A phenylalanine on a β-strand of the target, Polymer-forming cytoskeletal protein, sits among isoleucines and other aromatic residues, with charged side chains nearby. A 65-residue minibinder meets this site mainly through its fourth strand and its helix. All the complexes described here are modelled, and every binding outcome is a prediction drawn from them, not a measurement.

Target sequence: MAIFNKGGISPTSSSSSETTVISSGARIEGKFYFASMLHVDGELSGIIHSESIVVIGKNGNLKGELQADKIVVNGCFEGQLEANSLEILAGGVVNGDISTQKISIENGGRFNGTSKIKEDTIKLIENNNEE

Starting binder, the first incumbent: SRYLLEVEVRPIDDDWLEVDVTYRDDNGEELLRIEARIDKENYEKSIPSLLQIVRNFIREVERRQ

## Variant 1: I34V, R37Y, R59K, R64A

The predicted interaction made with I34V, R37Y, R59K and R64A loses strength against the incumbent, which stays. Originally, strand residue R37 pairs its backbone with target E29, and helix residue R59 forms a salt bridge with target E18, while I34 and R64 make little contact. The variant cannot be placed reliably, and no single replacement can be blamed.

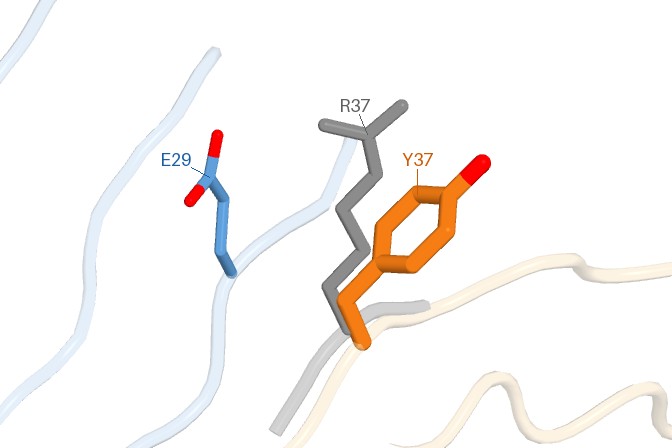
R37Y beside target E29, with the old side chain gray, the new one orange and the target blue. These views use one predicted model apiece and draw its polar contacts as dashes; the text follows the consensus of the predictions, so the two can differ.

## Variant 2: D39Y

Once D39Y is adopted, the binder is predicted to bind more tightly, and it becomes the incumbent. This strand position gives up a salt bridge to target R27 but keeps its packing and backbone hydrogen bond there. Binder loop residue N42 gains contacts with target G25 and R27, which may outweigh the lost charge pair.

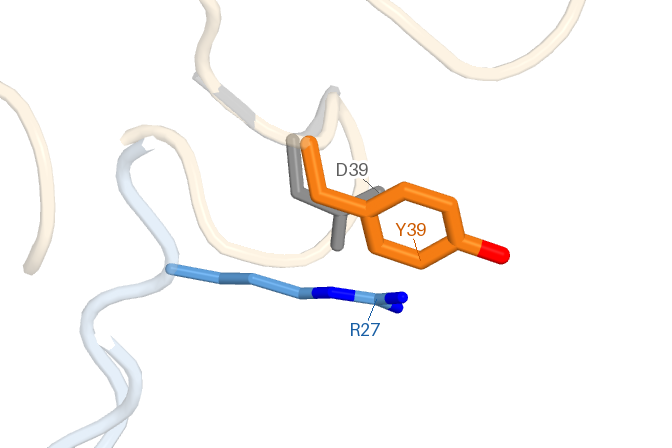
D39Y beside target R27.

## Variant 3: R37P

After R37P, the predicted affinity is far lower, and the incumbent stays. Proline has no amide hydrogen and restricts the backbone, so it probably disrupts strand pairing with target E29. No dependable model of the complex emerges.

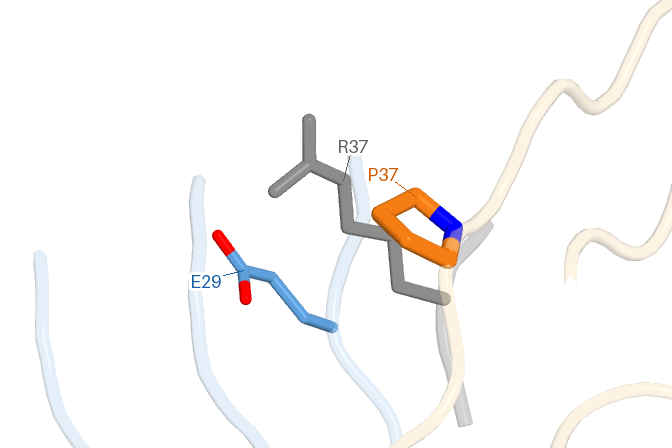
R37P overlaid on the earlier pose, near target E29.

## Variant 4: R37V

Versus the incumbent, R37V is predicted to bind worse and is dropped. Valine suits strands and can make backbone hydrogen bonds, yet the binder's placement becomes uncertain. This suggests that a long, positive side chain also matters beside the acidic target E29.

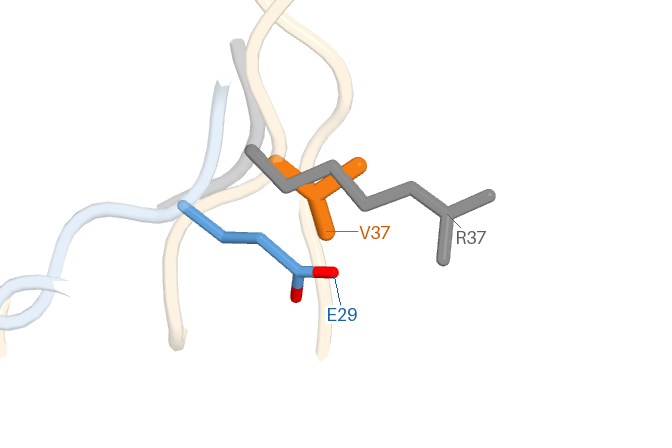
R37V overlaid on the earlier pose, near target E29.

## Variant 5: S46L

With S46L, the binder is expected to bind much less strongly, so serine stays. From the helix, S46 nestles against target A26 and I28 and hydrogen-bonds to the backbone of target R27. Leucine yields no reliable pose, probably because it overfills this space.

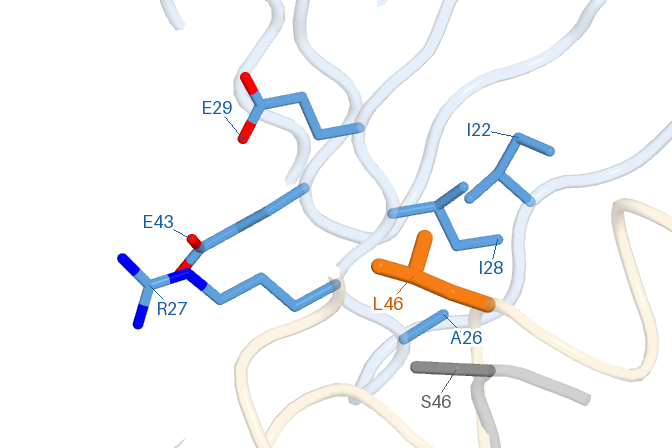
S46L overlaid on the earlier pose, among target I22, A26, R27 and I28.

## Variant 6: S46E

The predicted effect of S46E on affinity is strongly detrimental, and it too is discarded. The model again finds no settled arrangement. Glutamate is polar, but it would probably push both bulk and an unpaired charge against target A26 and I28.

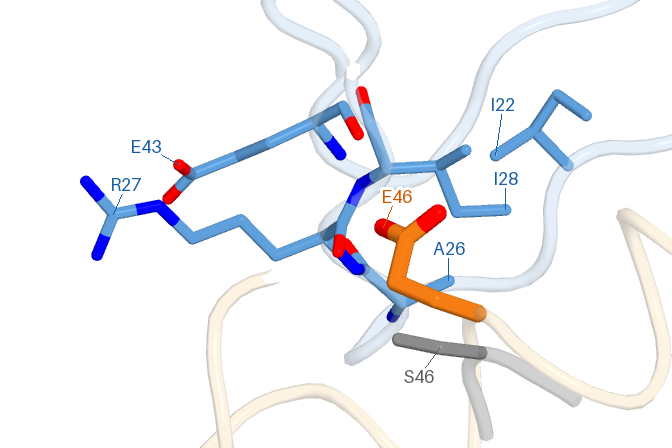
S46E overlaid on the earlier pose, among target I22, A26, R27 and I28.

## Variant 7: L50V

The modelled interaction of the L50V variant keeps about the strength of the incumbent, which is retained. Leucine reaches from the helix to target I28 and F32, whereas the shorter valine reaches only I28. The contact between this position and target F32 appears dispensable.

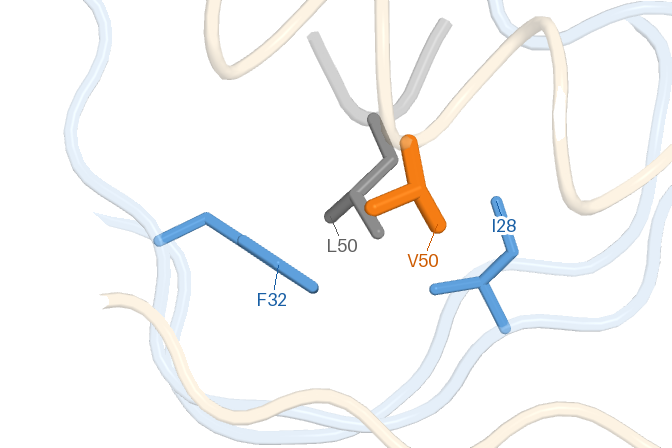
L50V beside target I28 and F32.

## Variant 8: R64Y

With R64Y in place, the binder is predicted to bind much as before, and arginine is kept. In the incumbent, R64 at the helix end hydrogen-bonds to target Y33 and forms a salt bridge with target E51. Tyrosine makes no lasting contact, so those polar links seem to add little.

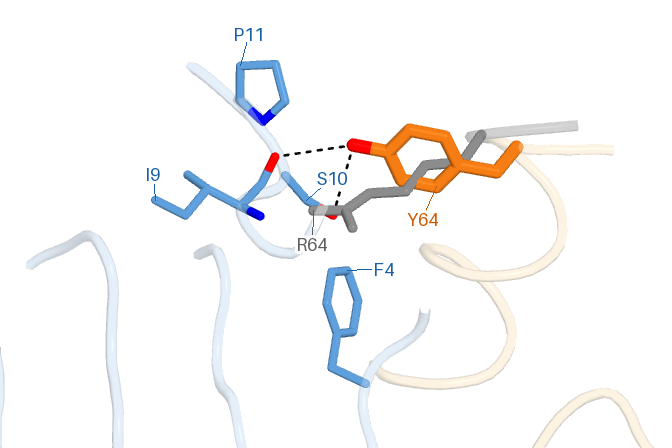
R64Y near target F4, I9, S10 and P11, with the old binder overlaid on the new pose.

## Variant 9: F57R

After F57R, the predicted affinity is higher, giving a new incumbent. Phenylalanine on the helix lies against target F32 and Y33, but arginine retains only Y33, and binder L50 loses its packing on target I28. Arginine can stack on aromatic rings and tolerates solvent well, though the contacts alone do not explain the gain.

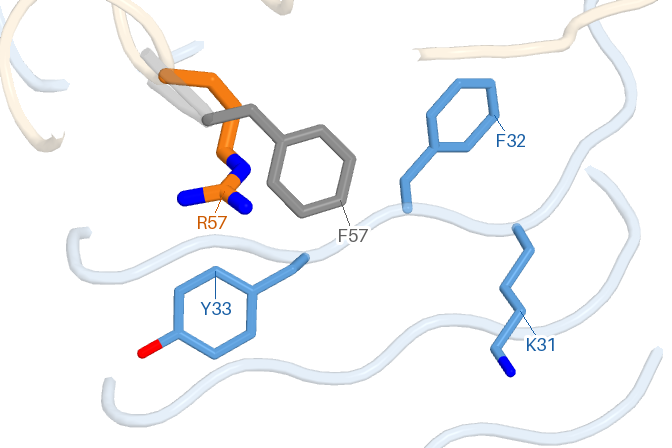
F57R beside target K31, F32 and Y33.

## Variant 10: E6P, R37K, E60D

Versus the incumbent, the combination of E6P, R37K and E60D is predicted to bind better, and all three are carried forward. K37 preserves the positive charge and the backbone bond to target E29, and adds packing there that arginine lacks in the outgoing incumbent. Helix residue D60 draws back from target A35, while loop position 6 has no consistent contact before or after. The credit cannot be divided.

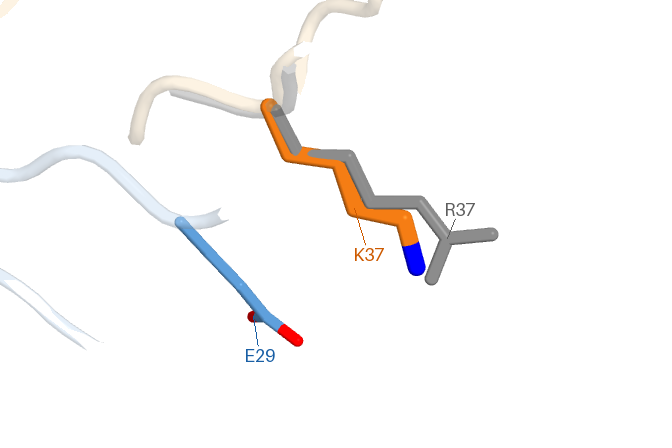
R37K beside target E29.

## Variant 11: S46D, Q52M, I53W, R63K

Given S46D, Q52M, I53W and R63K, the binder is expected to bind far less strongly, and the incumbent stands. These helix replacements leave no trustworthy pose. Aspartate at 46 recalls the unfavorable glutamate, and tryptophan may crowd the space that I53 fills against target I22, F32 and F34. Contacts from Q52 to target T20 and V21, and from R63 to target E18, are also at risk.

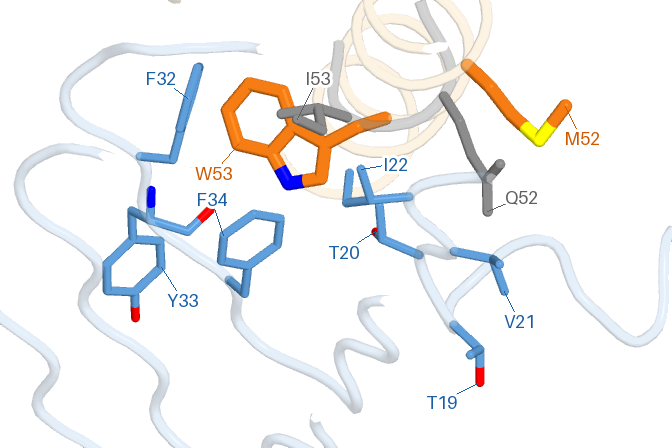
I53W and Q52M overlaid on the earlier pose, near target T20, V21, I22, F32 and F34.

## Variant 12: Y39W

No appreciable effect on affinity is expected from Y39W, so tyrosine remains. Both residues rest against target R27 and make the same backbone hydrogen bond to it. The larger ring apparently offers nothing extra.

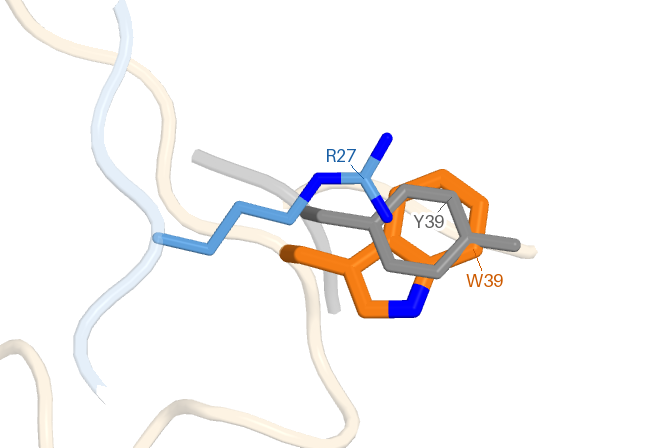
Y39W beside target R27.

## Variant 13: I53Y

The computed interaction of the I53Y variant gains strength over the incumbent, and tyrosine is adopted. It keeps the packing on target F32 and F34, gives up target I22, and adds a hydrogen bond to the backbone of target Y33. Binder Q52 gains a bond to the backbone of target T19, although I34 and L50 lose their packing on target F32. Combining an aromatic ring with a hydrogen bond plausibly helps.

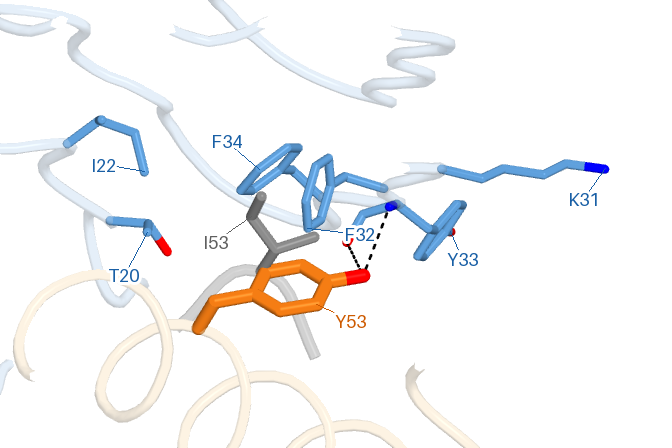
I53Y among target I22, F32, Y33 and F34.

## Variant 14: E18L, Y53I, V61I

Once the binder takes E18L, Y53I and V61I, it is predicted to bind about as before, and the incumbent is kept. Binder positions 18 and 61 make no regular contact. Isoleucine loses the bond to target Y33 but regains target I22, while K37 forms a salt bridge with target E29 and L50 returns to target F32. These gains, or the accompanying replacements, may offset the loss of tyrosine.

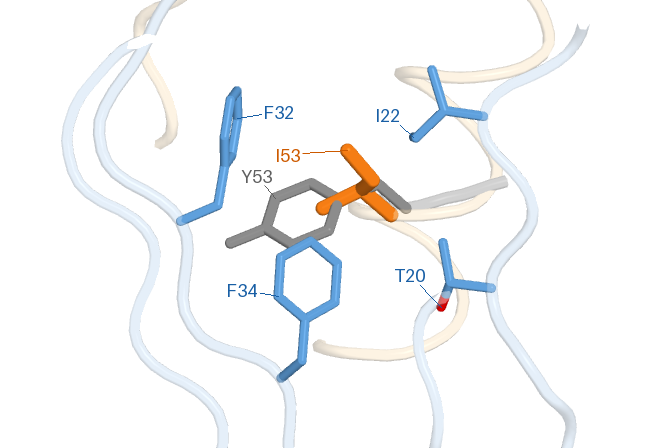
Y53I near target I22, F32 and F34, with the old binder overlaid on the new pose.

## Variant 15: E18L, I34K, S46G

After E18L, I34K and S46G in the binder, the predicted affinity is far lower, and none is kept. Only S46 has steady target contacts beforehand, and the variant cannot be docked with confidence. Glycine removes the serine hydroxyl, but lysine at strand position 34 might instead disturb the binder's own hydrophobic packing. The cause is unresolved.

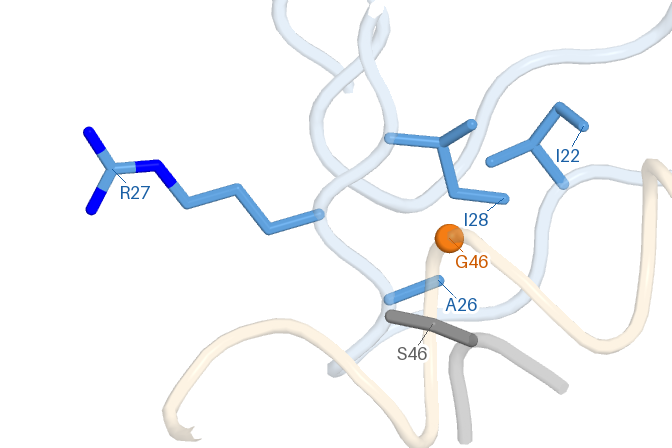
S46G overlaid on the earlier pose, among target I22, A26, R27 and I28.

## Variant 16: I38S, K45G, D60G

Versus the incumbent, the variant with I38S, K45G and D60G is predicted to bind worse and is set aside. Strand position 38 loses its packing on target I28, and helix position 45 now only grazes target G25 and A26. Binder W16 shifts from target R27 to E29, and L50 regains target I28. Two new glycines may also weaken the helix.

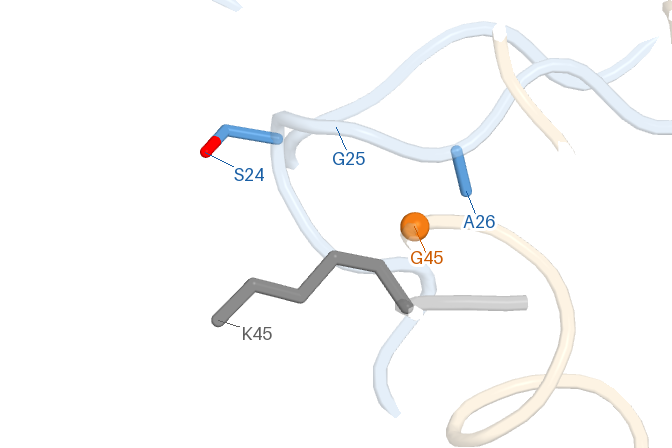
K45G beside target S24, G25 and A26.

## Variant 17: L50M, Y53W, N56Q, R57A

With L50M, Y53W, N56Q and R57A, the binder is expected to bind much less strongly, so the incumbent holds. The altered helix face normally meets target F32, Y33 and F34, with N56 reaching target E18 and T20. No credible pose remains. Tryptophan at 53 is again a suspect, but it is not tested alone.

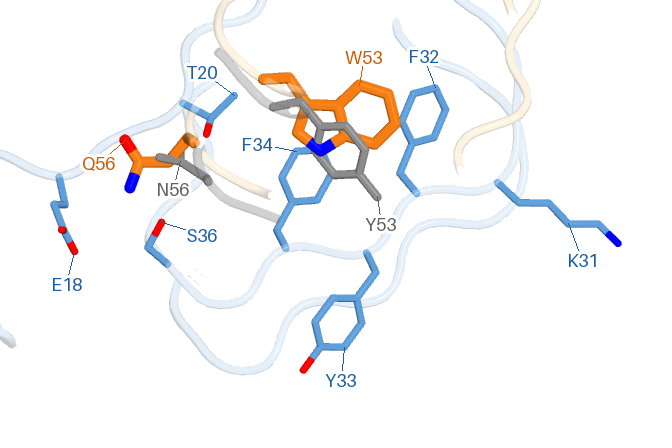
Y53W and N56Q near target E18, T20, F32, Y33 and F34.

## Variant 18: W16N, K37I, Y39D

The predicted effect of W16N, K37I and Y39D is strongly detrimental, and all are rejected. Two aromatic side chains that lie on target R27 disappear, as does the positive charge beside target E29. The bound geometry is uncertain, but the result agrees with the earlier showings of valine at 37 and aspartate at 39.

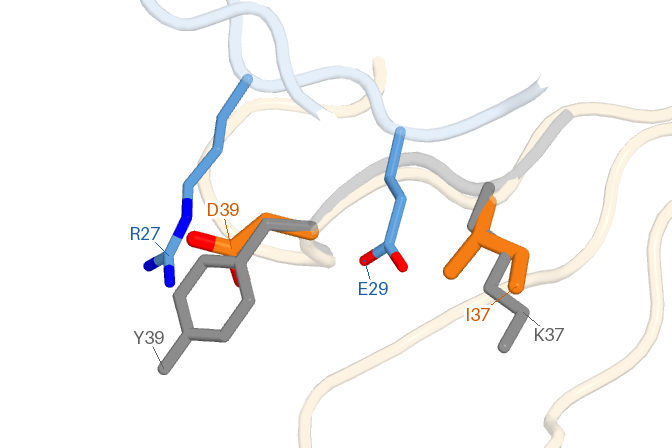
K37I and Y39D overlaid on the earlier pose, near target R27 and E29.

## Variant 19: I38V, Y39G, S46G, Q52L

The predicted interaction made with I38V, Y39G, S46G and Q52L gains strength, and this variant becomes the incumbent. L52 lies on target T20 without glutamine's hydrogen bonds, and G39 keeps only the backbone bond to target R27. V38 and G46 merely brush the target, N42 loses its contacts, and W16 gains target E29. These changes, mostly losses, do not explain the improvement, but glycine is evidently tolerated at 39 and 46 in this setting.

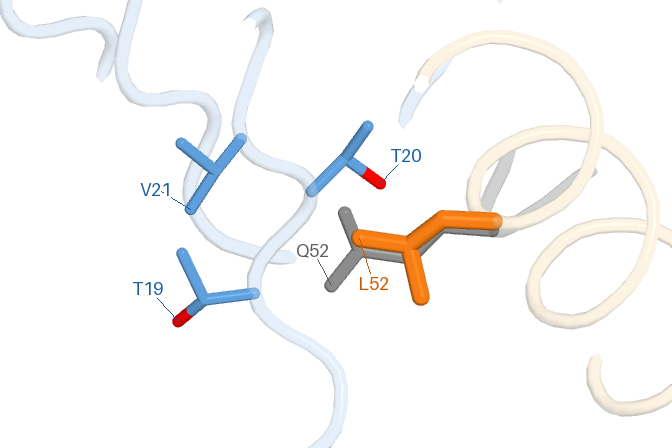
Q52L beside target T19, T20 and V21.

## What the target asks of a binder

Variant 19 is the best design overall and is predicted to bind far better than the start.

Final sequence: SRYLLPVEVRPIDDDWLEVDVTYRDDNGEELLRIEAKVGKENYEKGIPSLLLYVRNRIRDVERRQ

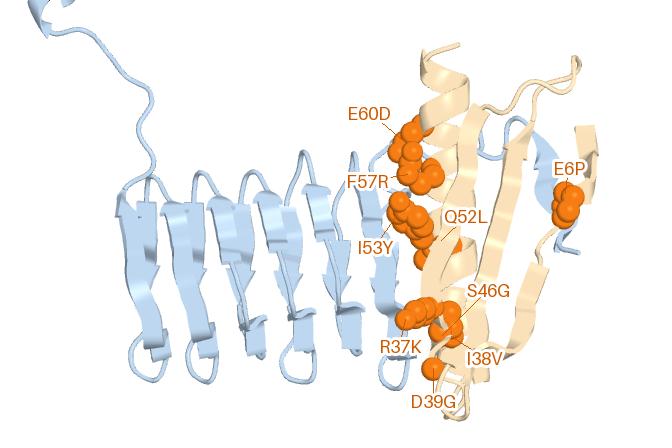
The final complex, with the target pale blue, the binder pale orange and side chains that differ from the start as orange spheres.

In this confidently modelled complex, binder positions 37 and 39 pair their backbones with target E29 and R27. The binder's first strand also pairs with target A2, F4 and K6, and P6 rests on target M1, although no variant isolates the value of these contacts.

Along the fourth strand, the predictions favor lysine or arginine at 37 over proline or a β-branched residue, and probably a nonpolar residue at 38. Position 39 accepts an aromatic ring or, alongside other replacements, glycine, whereas aspartate fares worse despite its salt bridge. Binder A36 covers target F32, and W16 on the third strand covers target R27 and E29.

Along the helix, K45 lies on target G25 and A26, S49 bonds to the target backbone, and L52 and N56 meet target T20. The predictions favor tyrosine at 53 against target F32 and F34, with isoleucine a workable alternative, and arginine at 57 against target Y33. They argue tentatively against tryptophan at 53, and strongly against bulk or negative charge at 46, where the residue should stay small and neutral.